Q: The target is a TNase-like domain-containing protein from Actinomycetota: MRMPSRTPLAIVVAATLTAACSSGSSRGPPSSSPLVPVTKVTDGDTIHVTYLGVDERVRLIGIDTPEVPWYGGKGECYGVEAGLYARSRLSAKTVRLSFDQAHRDRYGRLLAYVYLGGELFNLTLVRLGYATSDAVPPDTAMAPKFSAAEREARAAGRGLWSACPAAGG

The starting minibinder is: MSKEYYPKLIEEDFGKYRILLFLIKSKDKNGEEVKRWIAFAVDSDGELSDYLFGDPNISAEEFIEKFKKKLQ

A: Every structure and binding outcome here is computed rather than measured.

Q: In the first trial, does binding survive D28K/F40Y/E47S intact?

A: No, it is predicted to weaken. Binder Phe40 lies against target Trp70 and Val80, binder Glu47 forms a salt bridge with target Lys40, and binder Asp28 has no lasting contact. Burying a hydroxyl or losing the charge pair may hurt, but the variant cannot be placed reliably. The starting design remains the reference.

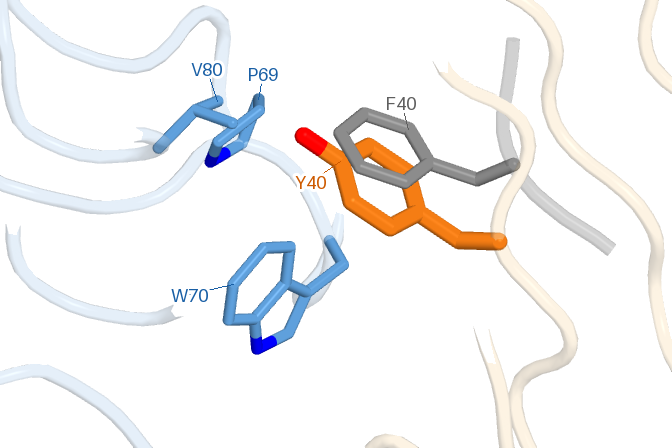
F40Y near target Trp70 and Val80, with the old side chain gray, the new one orange and target residues blue. These views use one predicted model apiece and draw its polar contacts as dashes; the description keeps to bonds found in a majority of the models.

Q: Tighter or looser binding after Y5W/I24Q?

A: Tighter, by prediction, so this becomes the reference. Binder Tyr5 touches target Lys74, whereas the larger tryptophan meets Cys77. Binder position 24 trades nonpolar contact with target Val80 for a hydrogen bond to Glu81, which suits an amide. Binder Tyr6 also gains hydrogen bonds to the target backbone.

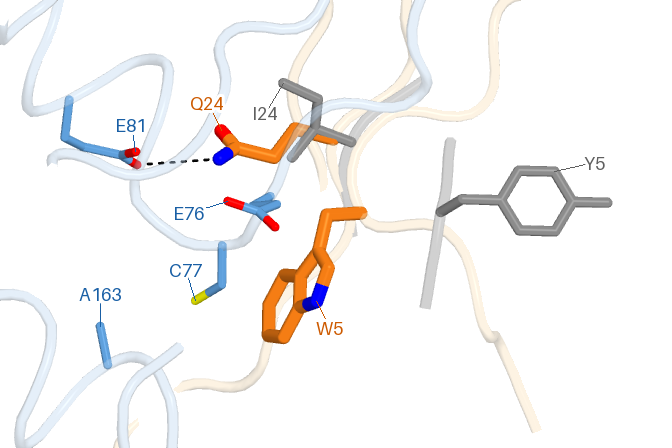
Y5W/I24Q near target Cys77 and Glu81, with the old binder overlaid on the new pose.

Q: With F22W/E47L, does the binder hold on more firmly?

A: No, far less firmly in the prediction. Binder Phe22 rests on target Pro69, where tryptophan may be too bulky. Leucine cannot reproduce binder Glu47's hydrogen bonds to target Thr42 and Tyr71. Without a dependable new structure, either explanation is tentative.

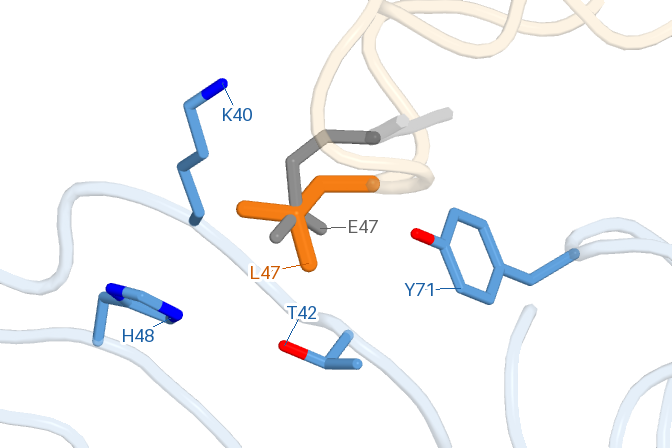
E47L near target Lys40, Thr42 and Tyr71.

Q: Is Y6L/Q24N/E47D worth making?

A: Probably not; binding is predicted to fall. Leucine lacks the hydroxyl that likely links binder Tyr6 to the backbone of target Glu76 and Val80. Shortening binder Gln24 and Glu47 may put their partners out of reach, though the new arrangement is uncertain.

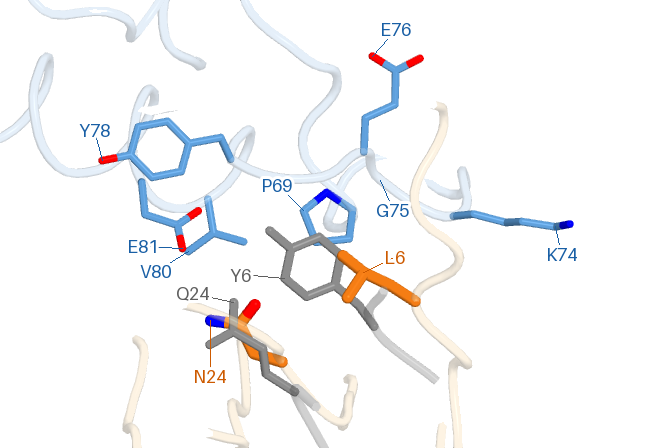
Y6L/Q24N near target Glu76, Val80 and Glu81.

Q: Is the Y6W/Q24Y/Y51E version a better binder than the reference?

A: No, it is predicted to be poorer, and its placement is unclear. Larger rings may disrupt the hydrogen bonds of binder Tyr6 and Gln24, while glutamate seems a poor substitute for binder Tyr51 against the target's nonpolar Leu84.

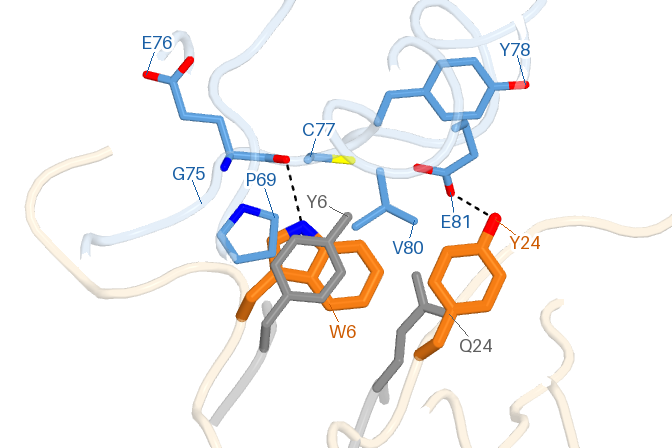
Y6W/Q24Y near target Pro69, Val80 and Glu81.

Q: What is your best estimate for binding after R18Q/F40W/L48A?

A: It weakens greatly, by this estimate. Binder Phe40 and Leu48 both lean on target Trp70, while binder Arg18 has no regular target partner. Enlarging one side chain and shrinking the other could spoil the fit around Trp70, but no trustworthy structure shows this.

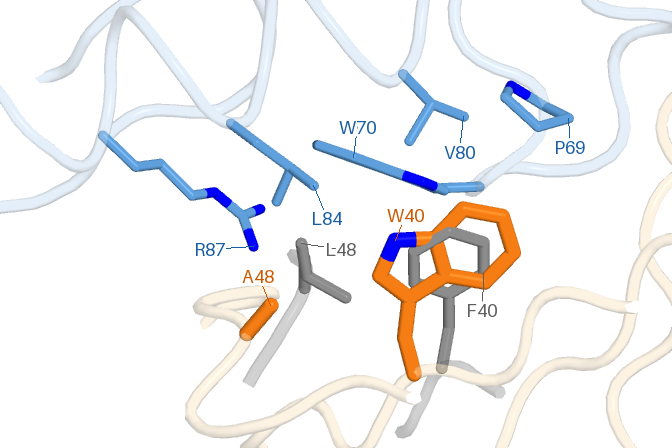
F40W/L48A near target Trp70, Val80 and Arg87.

Q: Does binding survive S26R/S49V?

A: Yes, and it is predicted to improve, so both replacements are kept. Binder Arg26 reaches target Glu81 for a salt bridge, where serine has no stable contact. That plausibly outweighs binder position 49 losing its backbone hydrogen bond to target Arg87, which valine only grazes.

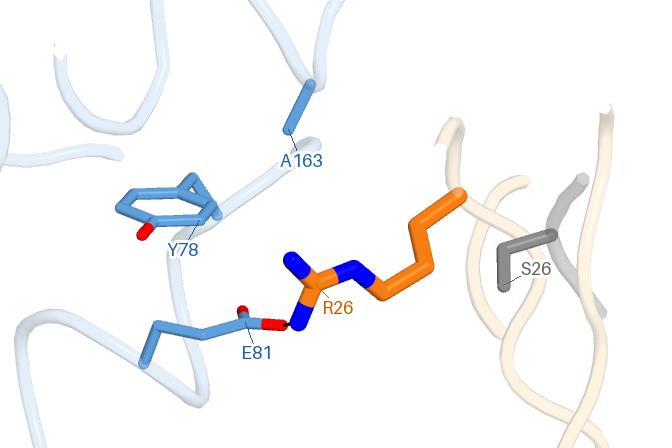
S26R near target Tyr78, Glu81 and Ala163.

Q: Tighter or looser with N30K/F53L?

A: Looser, as modelled. Binder Phe53 covers target Val80 and Leu84, but the smaller leucine reaches only Leu84. Binder Lys27 also loses its backbone hydrogen bond with target Ala163. These losses may outweigh binder Tyr51's new contact with target Arg87. Binder position 30 stays unengaged.

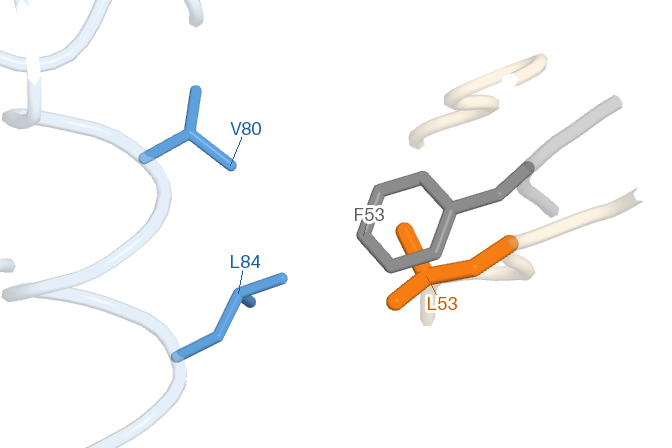
F53L near target Val80 and Leu84.

Q: Does K27M/S44D give a firmer hold?

A: Yes, a firmer hold is predicted, and this becomes the reference. The contacts do not explain it: binder Met27, like lysine, touches target Ala163 and Pro165 and keeps the backbone bond, while binder position 44 has no steady partner either way. An uncharged chain may simply suit that nonpolar patch.

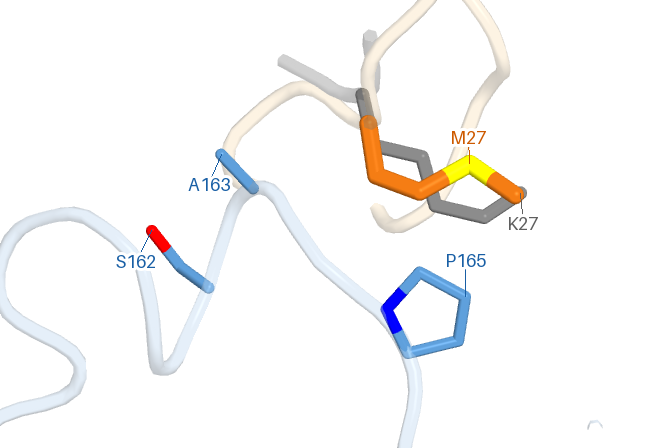
K27M near target Ala163 and Pro165.

Q: What about Y6D/L20F, is it worth it?

A: Probably not; predicted binding falls steeply. Binder Tyr6 nestles against target Pro69, Gly75, Glu76 and Val80, and binder Leu20 against target Trp70. Neither replacement keeps those contacts. The binder shifts, gaining a salt bridge to target Lys74 but losing the one from its Arg26 to target Glu81.

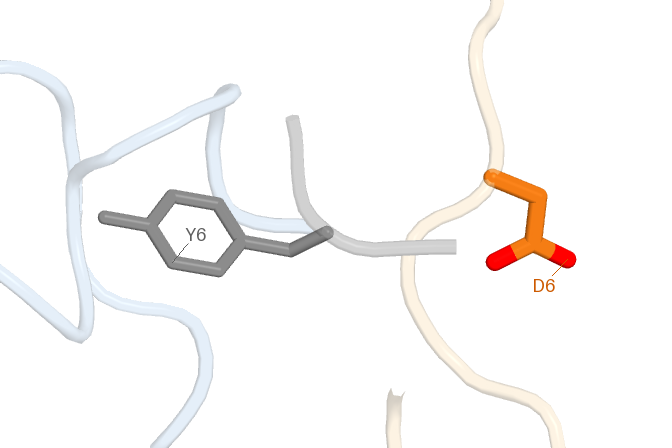
Y6D, with the old binder overlaid on the new pose.

Q: Is W5Y/M27K a better binder than the reference?

A: No, it is computed to be poorer. Binder Trp5 spans target Glu76, Cys77 and Pro165, whereas tyrosine keeps only Cys77. Binder Lys27 retains target Pro165 but lets go of Ala163. Thinner coverage of this patch is the likely cost.

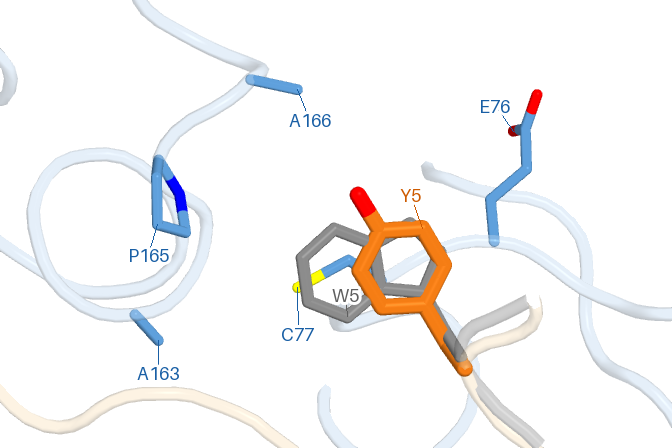
W5Y near target Glu76, Cys77 and Pro165.

Q: Do you expect Y6F/R36Q/Y51H to strengthen, weaken or preserve binding?

A: Weaken it, by this estimate. Binder Phe6 keeps the ring contacts but loses the hydrogen bonds to the target backbone. Binder Arg36's salt bridge with target Glu81 also goes, while binder His51 still meets target Leu84. Either polar loss could be responsible.

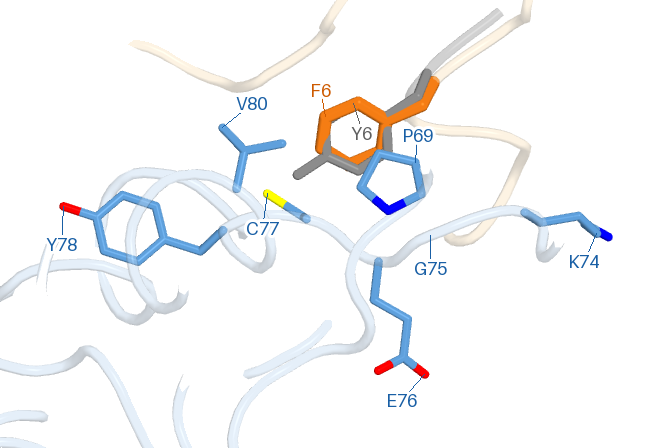
Y6F near target Pro69, Glu76 and Val80.

Q: Does binding come through Y6F/E47V intact?

A: No, it is predicted to weaken sharply. Binder position 6 again loses its hydrogen bonds. Binder Val47 still touches target Lys40, but without glutamate's salt bridge or its hydrogen bond to target Tyr71. Nonpolar contact alone appears insufficient across these two sites.

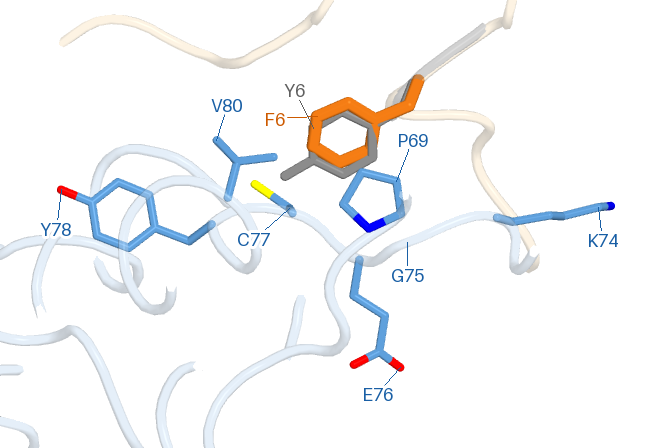
Y6F beside target Gly75, Glu76 and Val80.

Q: Tighter or looser after M27K/V49K?

A: Looser, by prediction. Binder Lys27 again loses both its packing and its backbone bond with target Ala163, while binder position 49 only brushes target Arg87 either way. That points toward methionine mattering, though a lysine near Arg87 could also be repelled.

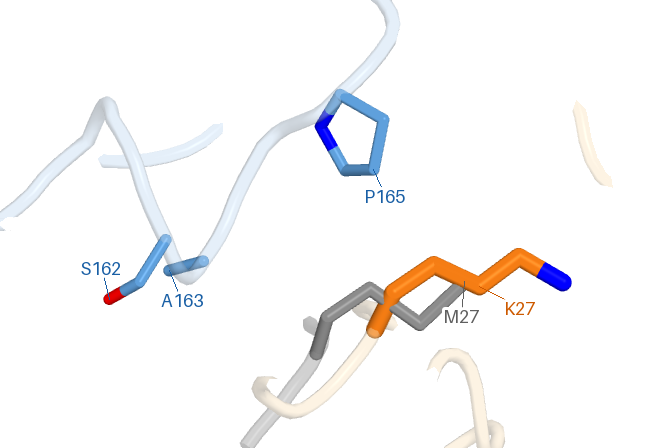
M27K near target Ala163 and Pro165.

Q: With P7T/N30K/F53L, is the hold any firmer?

A: Yes, it is modelled as firmer, and all three are carried forward. Binder positions 7 and 30 make no lasting target contact, and Leu53 again gives up target Val80. Binder Val42 gains contact with target Trp70, and binder Glu47 with target Thr42, although hydrogen bonds to target Gly79 and Ala163 disappear. Since N30K/F53L loses on its own, P7T may help by adjusting the binder's first strand, but the reference also differs between those trials.

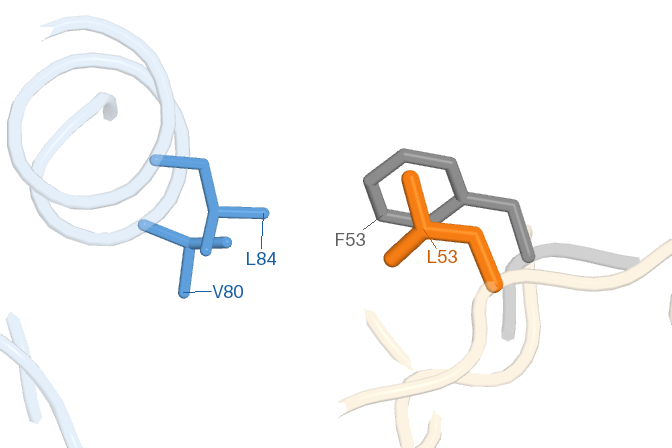
F53L beside target Val80 and Leu84.

Q: Is E4D/I38A/I64V worthwhile?

A: Probably, yes. A gain in binding is predicted, making this the reference. Binder Asp4 forms a salt bridge with target Lys74, which glutamate hardly reaches, and binder Asp45 gains one with target Lys40. These may offset lost packing, including that of binder Ile38 on target Val80. Binder position 64 stays off the interface.

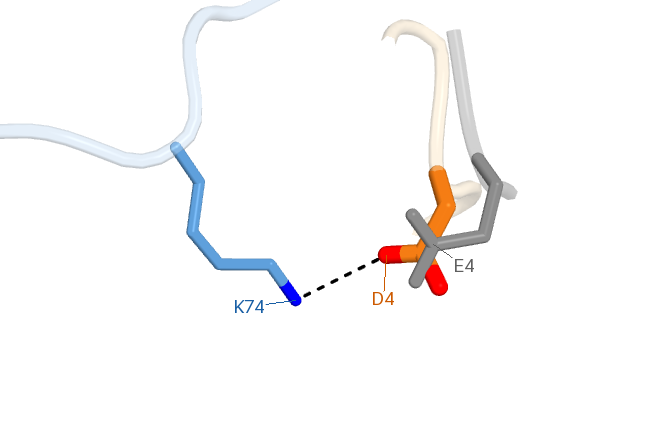
E4D near target Lys74.

Q: Does R26M/V42S/L48A make a better binder?

A: No, a poorer one is predicted. Methionine cannot keep binder Arg26's salt bridge to target Glu81, and serine drops binder Val42's contact with target Trp70. Binder Ala48 retains Trp70 and the backbone bond to target Arg87, but no longer packs against that arginine. Any of these losses may contribute.

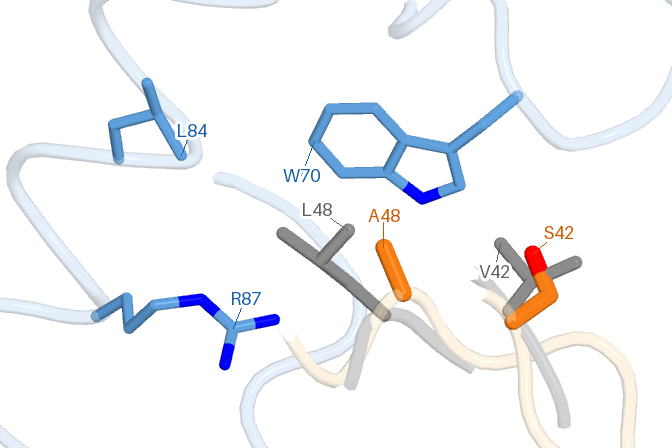
V42S/L48A near target Trp70, Leu84 and Arg87.

Q: Which design is best overall?

A: The reference after E4D/I38A/I64V, which has a confidently modelled interface and is predicted to bind far better than the start: MSKDWYTKLIEEDFGKYRILLFLQKRMDKKGEEVKRWAAFAVDDDGELVDYLLGDPNISAEEFVEKFKKKLQ

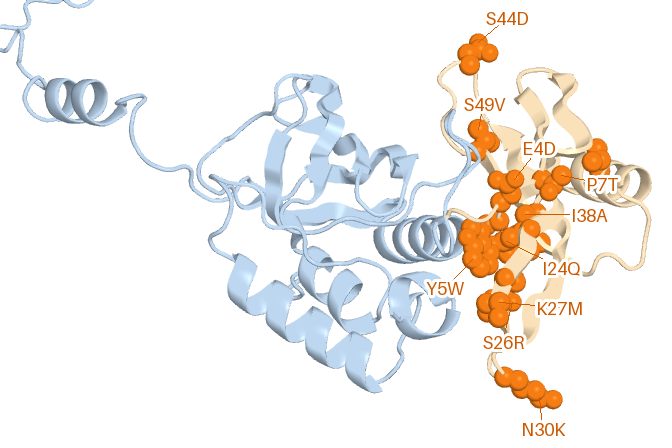
The final complex, with the target pale blue, the binder pale orange and side chains that differ from the start as orange spheres.

Q: What does this target want from a binder?

A: The predictions favor tyrosine at binder position 6, combining ring packing with hydrogen bonds to the backbone of target Glu76 and Val80. They favor hydrophobic cover from binder Leu20, Phe22, Phe40, Val42, Leu48 and Tyr51 over target Pro69, Trp70, Val80 and Leu84, with binder Trp5 and Met27 around target Pro165.

Polar partners complete the fit: binder Gln24, Arg26 and Arg36 for target Glu81, binder Asp4 for target Lys74, and binder Asp45 and Glu47 for target Lys40. The binder backbone at positions 48 and 49 bonds to target Arg87.

In the binder, the predictions disfavor replacing Tyr6 or Glu47, removing the arginines facing target Glu81, enlarging Phe22 or Phe40, trimming Leu48 and returning lysine to position 27. Every trial combines replacements, so each single-position preference remains an inference.